Engineer: This site on a Streptomyces aminoglycoside phosphotransferase domain-containing protein mixes hydrophobic side chains, charges and exposed backbone, so an antibody must cover greasy surface without stranding polar groups.

The target is: MNASTHELHVPTYARPVLVQATEPHPGLHVYPTPDEIADPGDTYVWRLGHHSGHVIAKFEQRTQAEDAARALGRVADWTRPAAGIRSDVDPEDVFDALGEFPCLFITDQAS

The starting Fv is: VH: QVQLVQSGAEVKKPGASVKVSCKAFGYIFIKHDMHWVRQAPGQGLEWVGWIAPHSGNTNYAQKFQGRVTMTRDTSISTAYMELSRLRSDDTAVYYCARYDPFFKMLDIWGQGTMVTVSS VL: DIQMTQSPSSVSASVGDRVTIACRASESVDDLLNWYQQRPGKAPQLLIYAISTLRSGVPSRFSGSGSGTDFTLTINSLQPEDFATYYCQQGKSESLTFGGGTKLEIK

Analyst: Every structure and binding outcome here is an in silico prediction, based on how a model rates the interface, rather than a measurement. HC and LC mark the antibody's heavy and light chain residues, and unmarked residues are the target's. Numbering runs sequentially along each chain. Each design is compared with the incumbent, the best so far.

Engineer: What does HC F102R, in CDR-H3, do?

Analyst: It brings a large predicted loss. Phenylalanine nestles among target H50, H54, I56, I85 and R86, while its backbone hydrogen-bonds to R86. Arginine cannot be placed reliably, so a poor fit is only an inference.

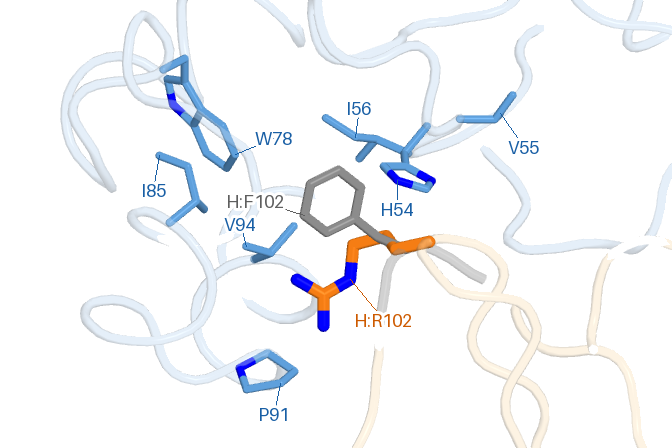
HC F102R near target H54, I56 and I85, with the old side chain gray, the new one orange and target residues blue. Each close-up shows one of several predicted models, with close polar atoms joined by dashes; the description keeps to bonds found in a majority of the models.

Engineer: And HC K31W, in CDR-H1?

Analyst: It underperforms badly in silico. Tryptophan keeps lysine's contacts with C103 and F105 and trades a hydrogen bond to the F101 backbone for one to C103. HC I30 and LC E94 even gain packing, so the contacts leave the loss unexplained.

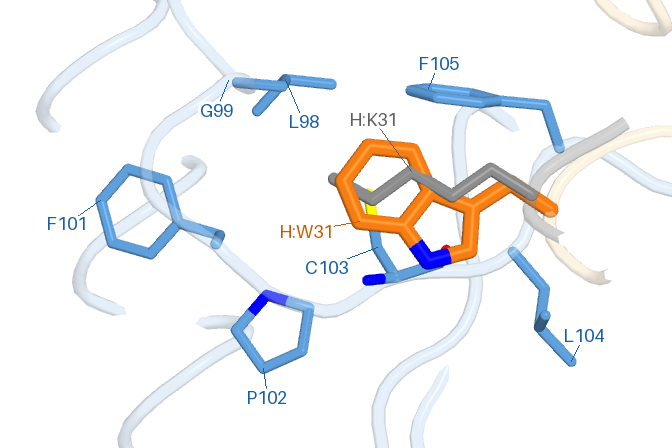
HC K31W beside target F101, C103 and F105.

Engineer: How does HC F102V fare?

Analyst: The predicted loss is large. Valine's position is too uncertain to assign contacts, but hydrophobicity alone apparently cannot replace the ring's reach from I56 to I85.

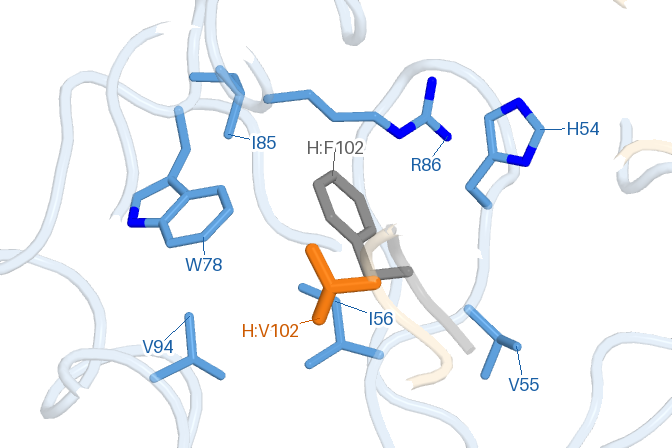
HC F102V with target I56, I85 and R86.

Engineer: What about LC D31Q, in CDR-L1?

Analyst: That design underperforms in silico. Glutamine still lies against A83 and R86 and adds a hydrogen bond to S87, but aspartate's salt bridge with R86 disappears. A neutral amide is probably a poorer partner for that arginine.

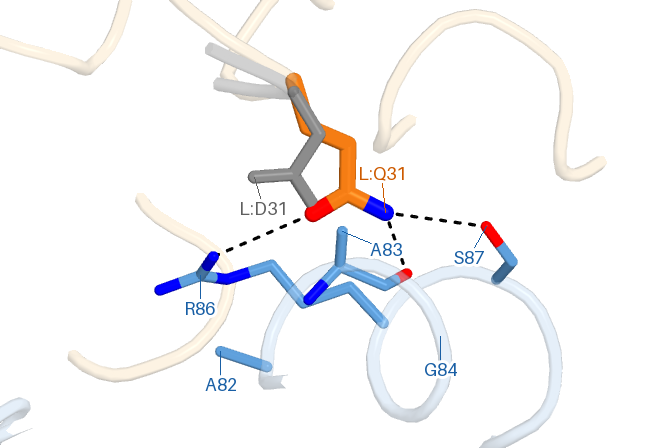
LC D31Q near target A83, R86 and S87.

Engineer: What follows from HC H54N, in CDR-H2?

Analyst: The prediction holds level. Histidine touches Y44 and L104, whereas asparagine keeps only L104. The Y44 contact may be dispensable, or offset by new contacts at HC K31 and HC F102. The starting design remains the incumbent.

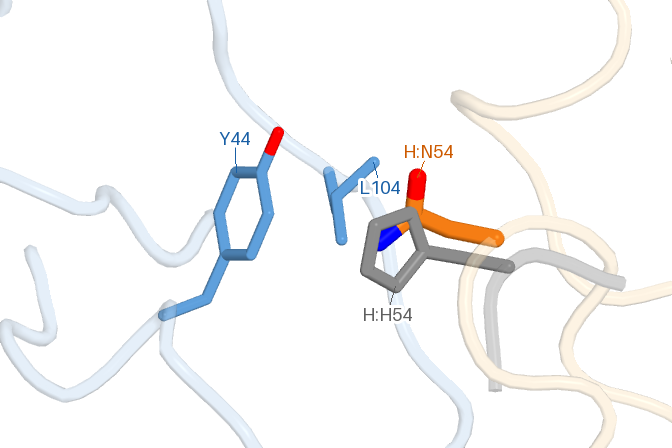
HC H54N alongside target Y44 and L104.

Engineer: And HC F103W, in CDR-H3?

Analyst: It outperforms the start in silico and becomes the incumbent. Tryptophan retains phenylalanine's packing against R86, V89 and P91, reaches V94, and hydrogen-bonds to the R86 backbone. Indole offers a broader face and an NH donor, which plausibly outweigh losing LC Y49's hydrogen bond to V89 and HC K31's contact with C103.

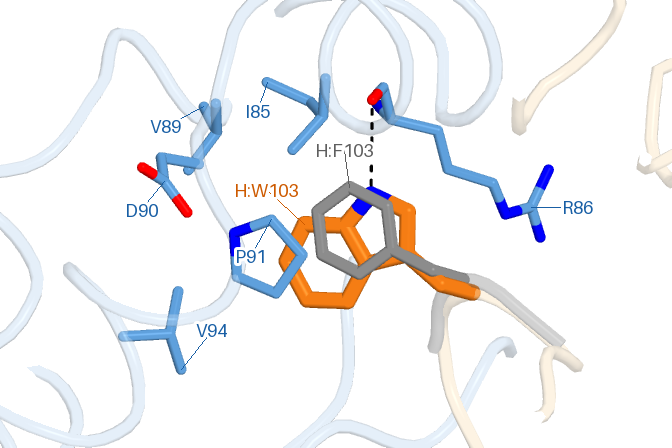
HC F103W among target R86, V89, P91 and V94.

Engineer: How does HC D100V, in the same loop, compare?

Analyst: It gives a predicted gain, so the incumbent now carries it alongside HC F103W. Aspartate rests against F95, while valine touches both F95 and P91. Burying a carboxylate is costly, so this nonpolar patch probably prefers valine. Other shifts may count too: HC D33 pairs with the F105 backbone and HC H35 bonds to T107, while HC M105 leaves P91.

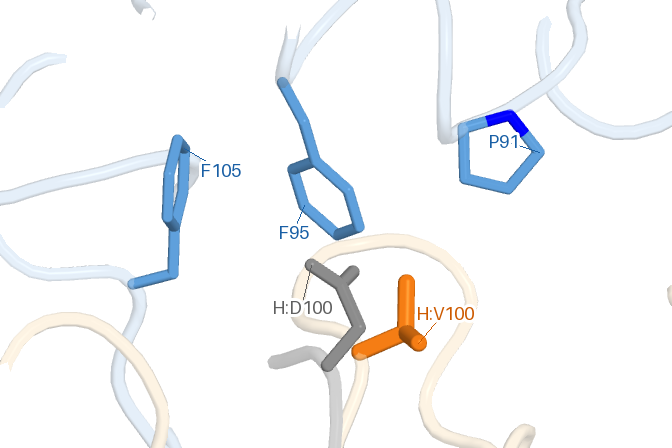
HC D100V with target P91, F95 and F105.

Engineer: What happens with HC W103L?

Analyst: A predicted loss results. Leucine still meets R86, V89 and P91, but gives up V94 and the hydrogen bond to the R86 backbone. LC Y49 regains its bond to V89, which apparently cannot make up for the missing indole.

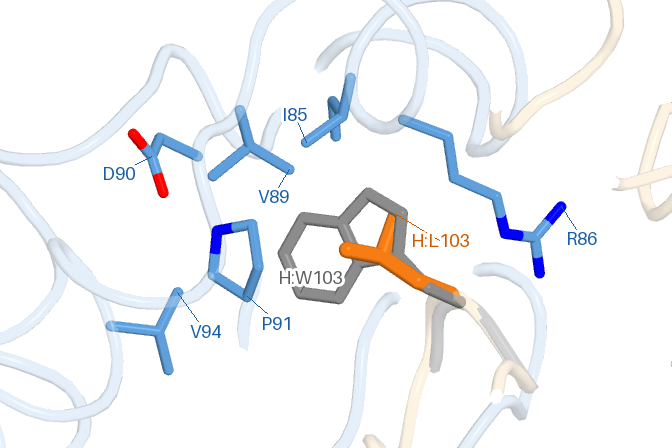
HC W103L near target R86, P91 and V94.

Engineer: And HC W103K?

Analyst: This one underperforms by a wide margin in silico. Lysine hydrogen-bonds to the backbone of R86 and V89, yet of tryptophan's packing partners it keeps only P91, which HC V100 no longer touches. A donor seems insufficient without a broad nonpolar surface.

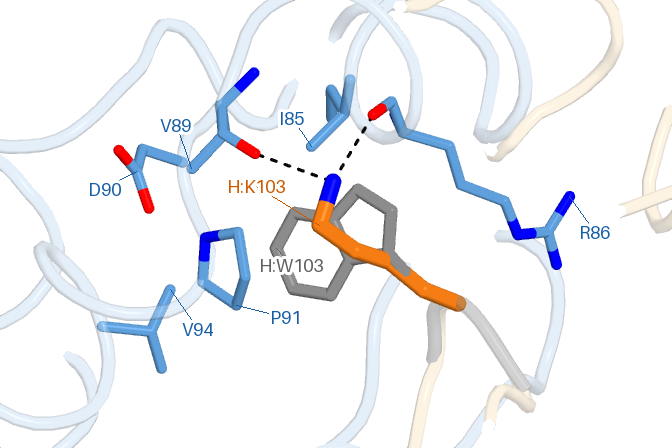
HC W103K beside target R86, V89 and P91.

Engineer: What does the framework mutation LC Y49F do?

Analyst: It ties in silico, and the incumbent stands. In this background tyrosine only grazes R86 and the stretch from V89 to P91, and phenylalanine just brushes R86. With the V89 hydrogen bond already absent, the hydroxyl probably has little to do.

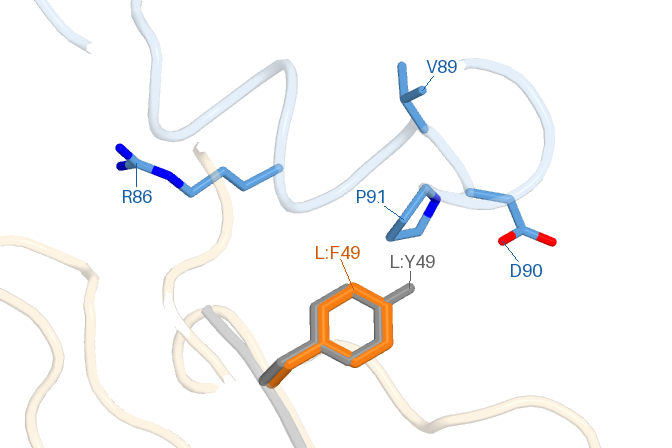
LC Y49F with target R86, V89, D90 and P91.

Engineer: How about HC D33E, in CDR-H1?

Analyst: Predicted binding is about the same. Glutamate keeps the I106 contact and the bond to the T107 backbone, but loses aspartate's bond to the T107 side chain and its backbone pairing with F105. New packing by HC W50 on D108 and HC A52 on I106 may compensate. Aspartate stays.

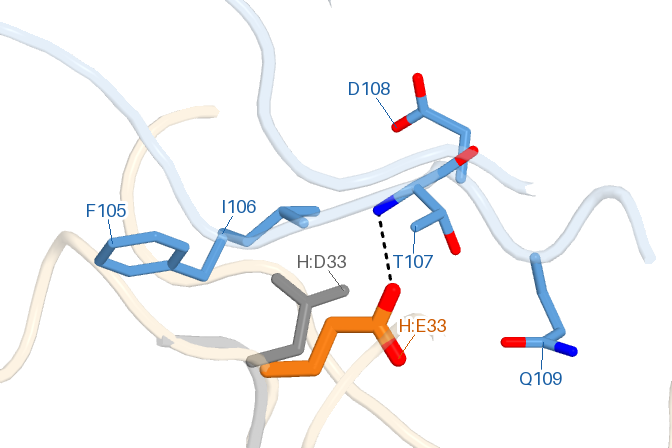
HC D33E along target F105, I106 and T107.

Engineer: And HC I30F, in that same loop?

Analyst: There is no real predicted change, so it is not carried forward. Isoleucine hardly reaches L104 and phenylalanine settles against it, but covering that leucine seems to add little.

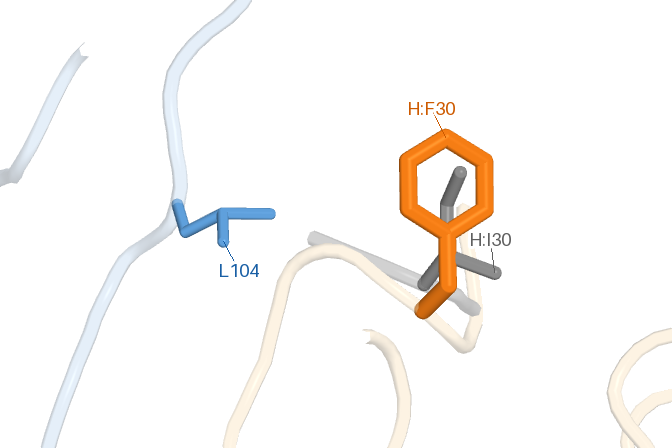
HC I30F next to target L104.

Engineer: Where does HC K31R land?

Analyst: Level with the incumbent in silico, so lysine remains. Here lysine hydrogen-bonds to the backbone of L98, G99 and F101. Arginine, also a donor, keeps G99, F101 and the backbone pairing with F105, while losing the L98 bond and C103 packing at no evident cost.

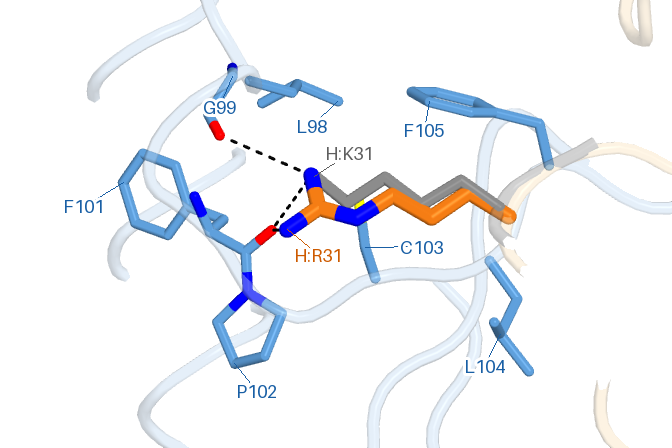
HC K31R near target L98, G99, F101 and F105.

Engineer: What about HC P101Y, in CDR-H3?

Analyst: The predicted effect is neutral, and proline is retained. Proline touches F105, and tyrosine extends that to V55, I106 and T107. However, HC D33 loses its pairing with F105 and HC H35 its bond to T107, so the changes may cancel.

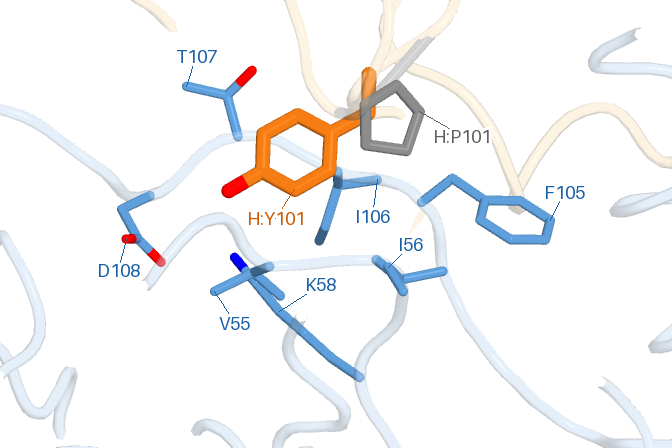
HC P101Y among target V55, F105, I106 and T107.

Engineer: And HC K31E?

Analyst: It matches the incumbent in silico without replacing it. Glutamate drops lysine's bonds to L98, G99 and F101 but preserves C103 packing and the F105 backbone pairing. Charge therefore seems unimportant here. Tryptophan's earlier loss, on the starting background, might reflect its rigid bulk.

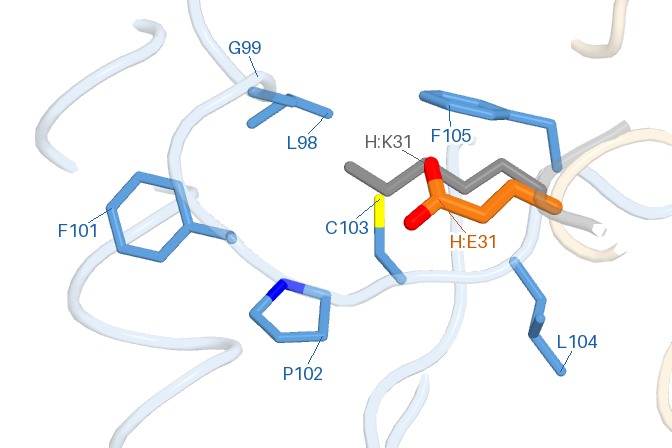
HC K31E beside target F101, C103 and F105.

Engineer: How does HC P101S turn out?

Analyst: It shows neither a predicted gain nor a loss, leaving the incumbent in place. Serine keeps proline's F105 contact and hydrogen-bonds to the backbone of I56 and I106, while HC D33's pairing with F105 lapses. This position appears to accept quite different side chains.

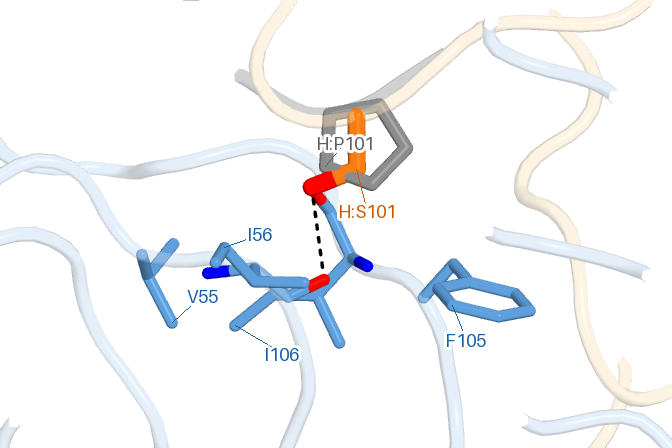
HC P101S with target I56, F105 and I106.

Engineer: What does HC F102Q do?

Analyst: It underperforms in silico. Glutamine touches I56 and bonds to its backbone, but abandons phenylalanine's contacts with target H50, H54, A82, I85 and R86. Together with arginine and valine, this suggests a pocket best filled by an aromatic ring.

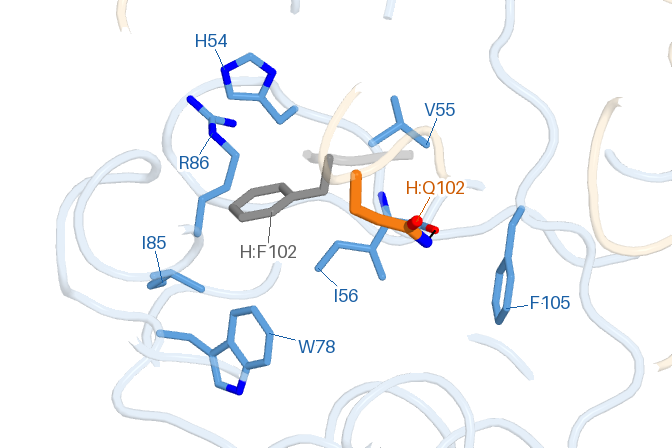
HC F102Q near target H54, I56, I85 and R86.

Engineer: Which design leads overall?

Analyst: The one carrying HC F103W and HC D100V. It far outperforms the start in silico, and its interface is modelled with confidence.

Its sequence is: VH: QVQLVQSGAEVKKPGASVKVSCKAFGYIFIKHDMHWVRQAPGQGLEWVGWIAPHSGNTNYAQKFQGRVTMTRDTSISTAYMELSRLRSDDTAVYYCARYVPFWKMLDIWGQGTMVTVSS VL: DIQMTQSPSSVSASVGDRVTIACRASESVDDLLNWYQQRPGKAPQLLIYAISTLRSGVPSRFSGSGSGTDFTLTINSLQPEDFATYYCQQGKSESLTFGGGTKLEIK

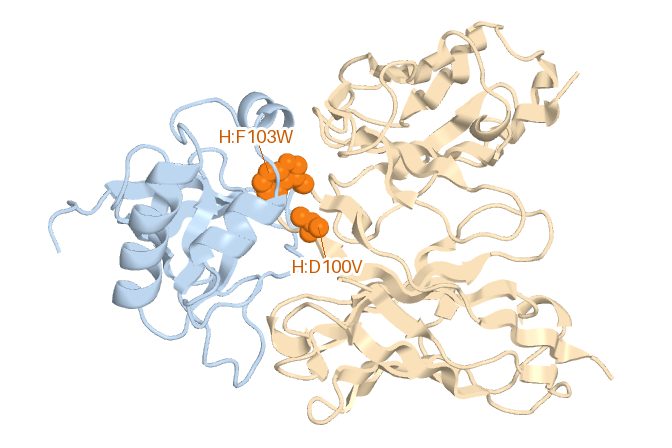
The whole final complex, with the target pale blue, the binder pale orange, and the HC D100V and HC F103W side chains as orange spheres.

Engineer: So what does this target want from a binder?

Analyst: The predictions favor a hydrophobic core in CDR-H3: phenylalanine at HC 102 between I56 and I85, tryptophan at HC 103 to reach V94 and bond to the R86 backbone, and valine at HC 100 against P91 and F95. They also favor aspartate at LC 31, paired with R86.

CDR-H1 follows the target backbone around F105 and T107, tolerating flexible side chains of either charge at HC 31 and either acid at HC 33. The substitutions at HC 30, HC 54, HC 101 and LC 49 make little predicted difference, even when they add contacts. The predictions argue against giving up the rings at HC 102 or HC 103, especially for a positive charge, and against aspartate at HC 100, tryptophan at HC 31 or a neutral amide at LC 31.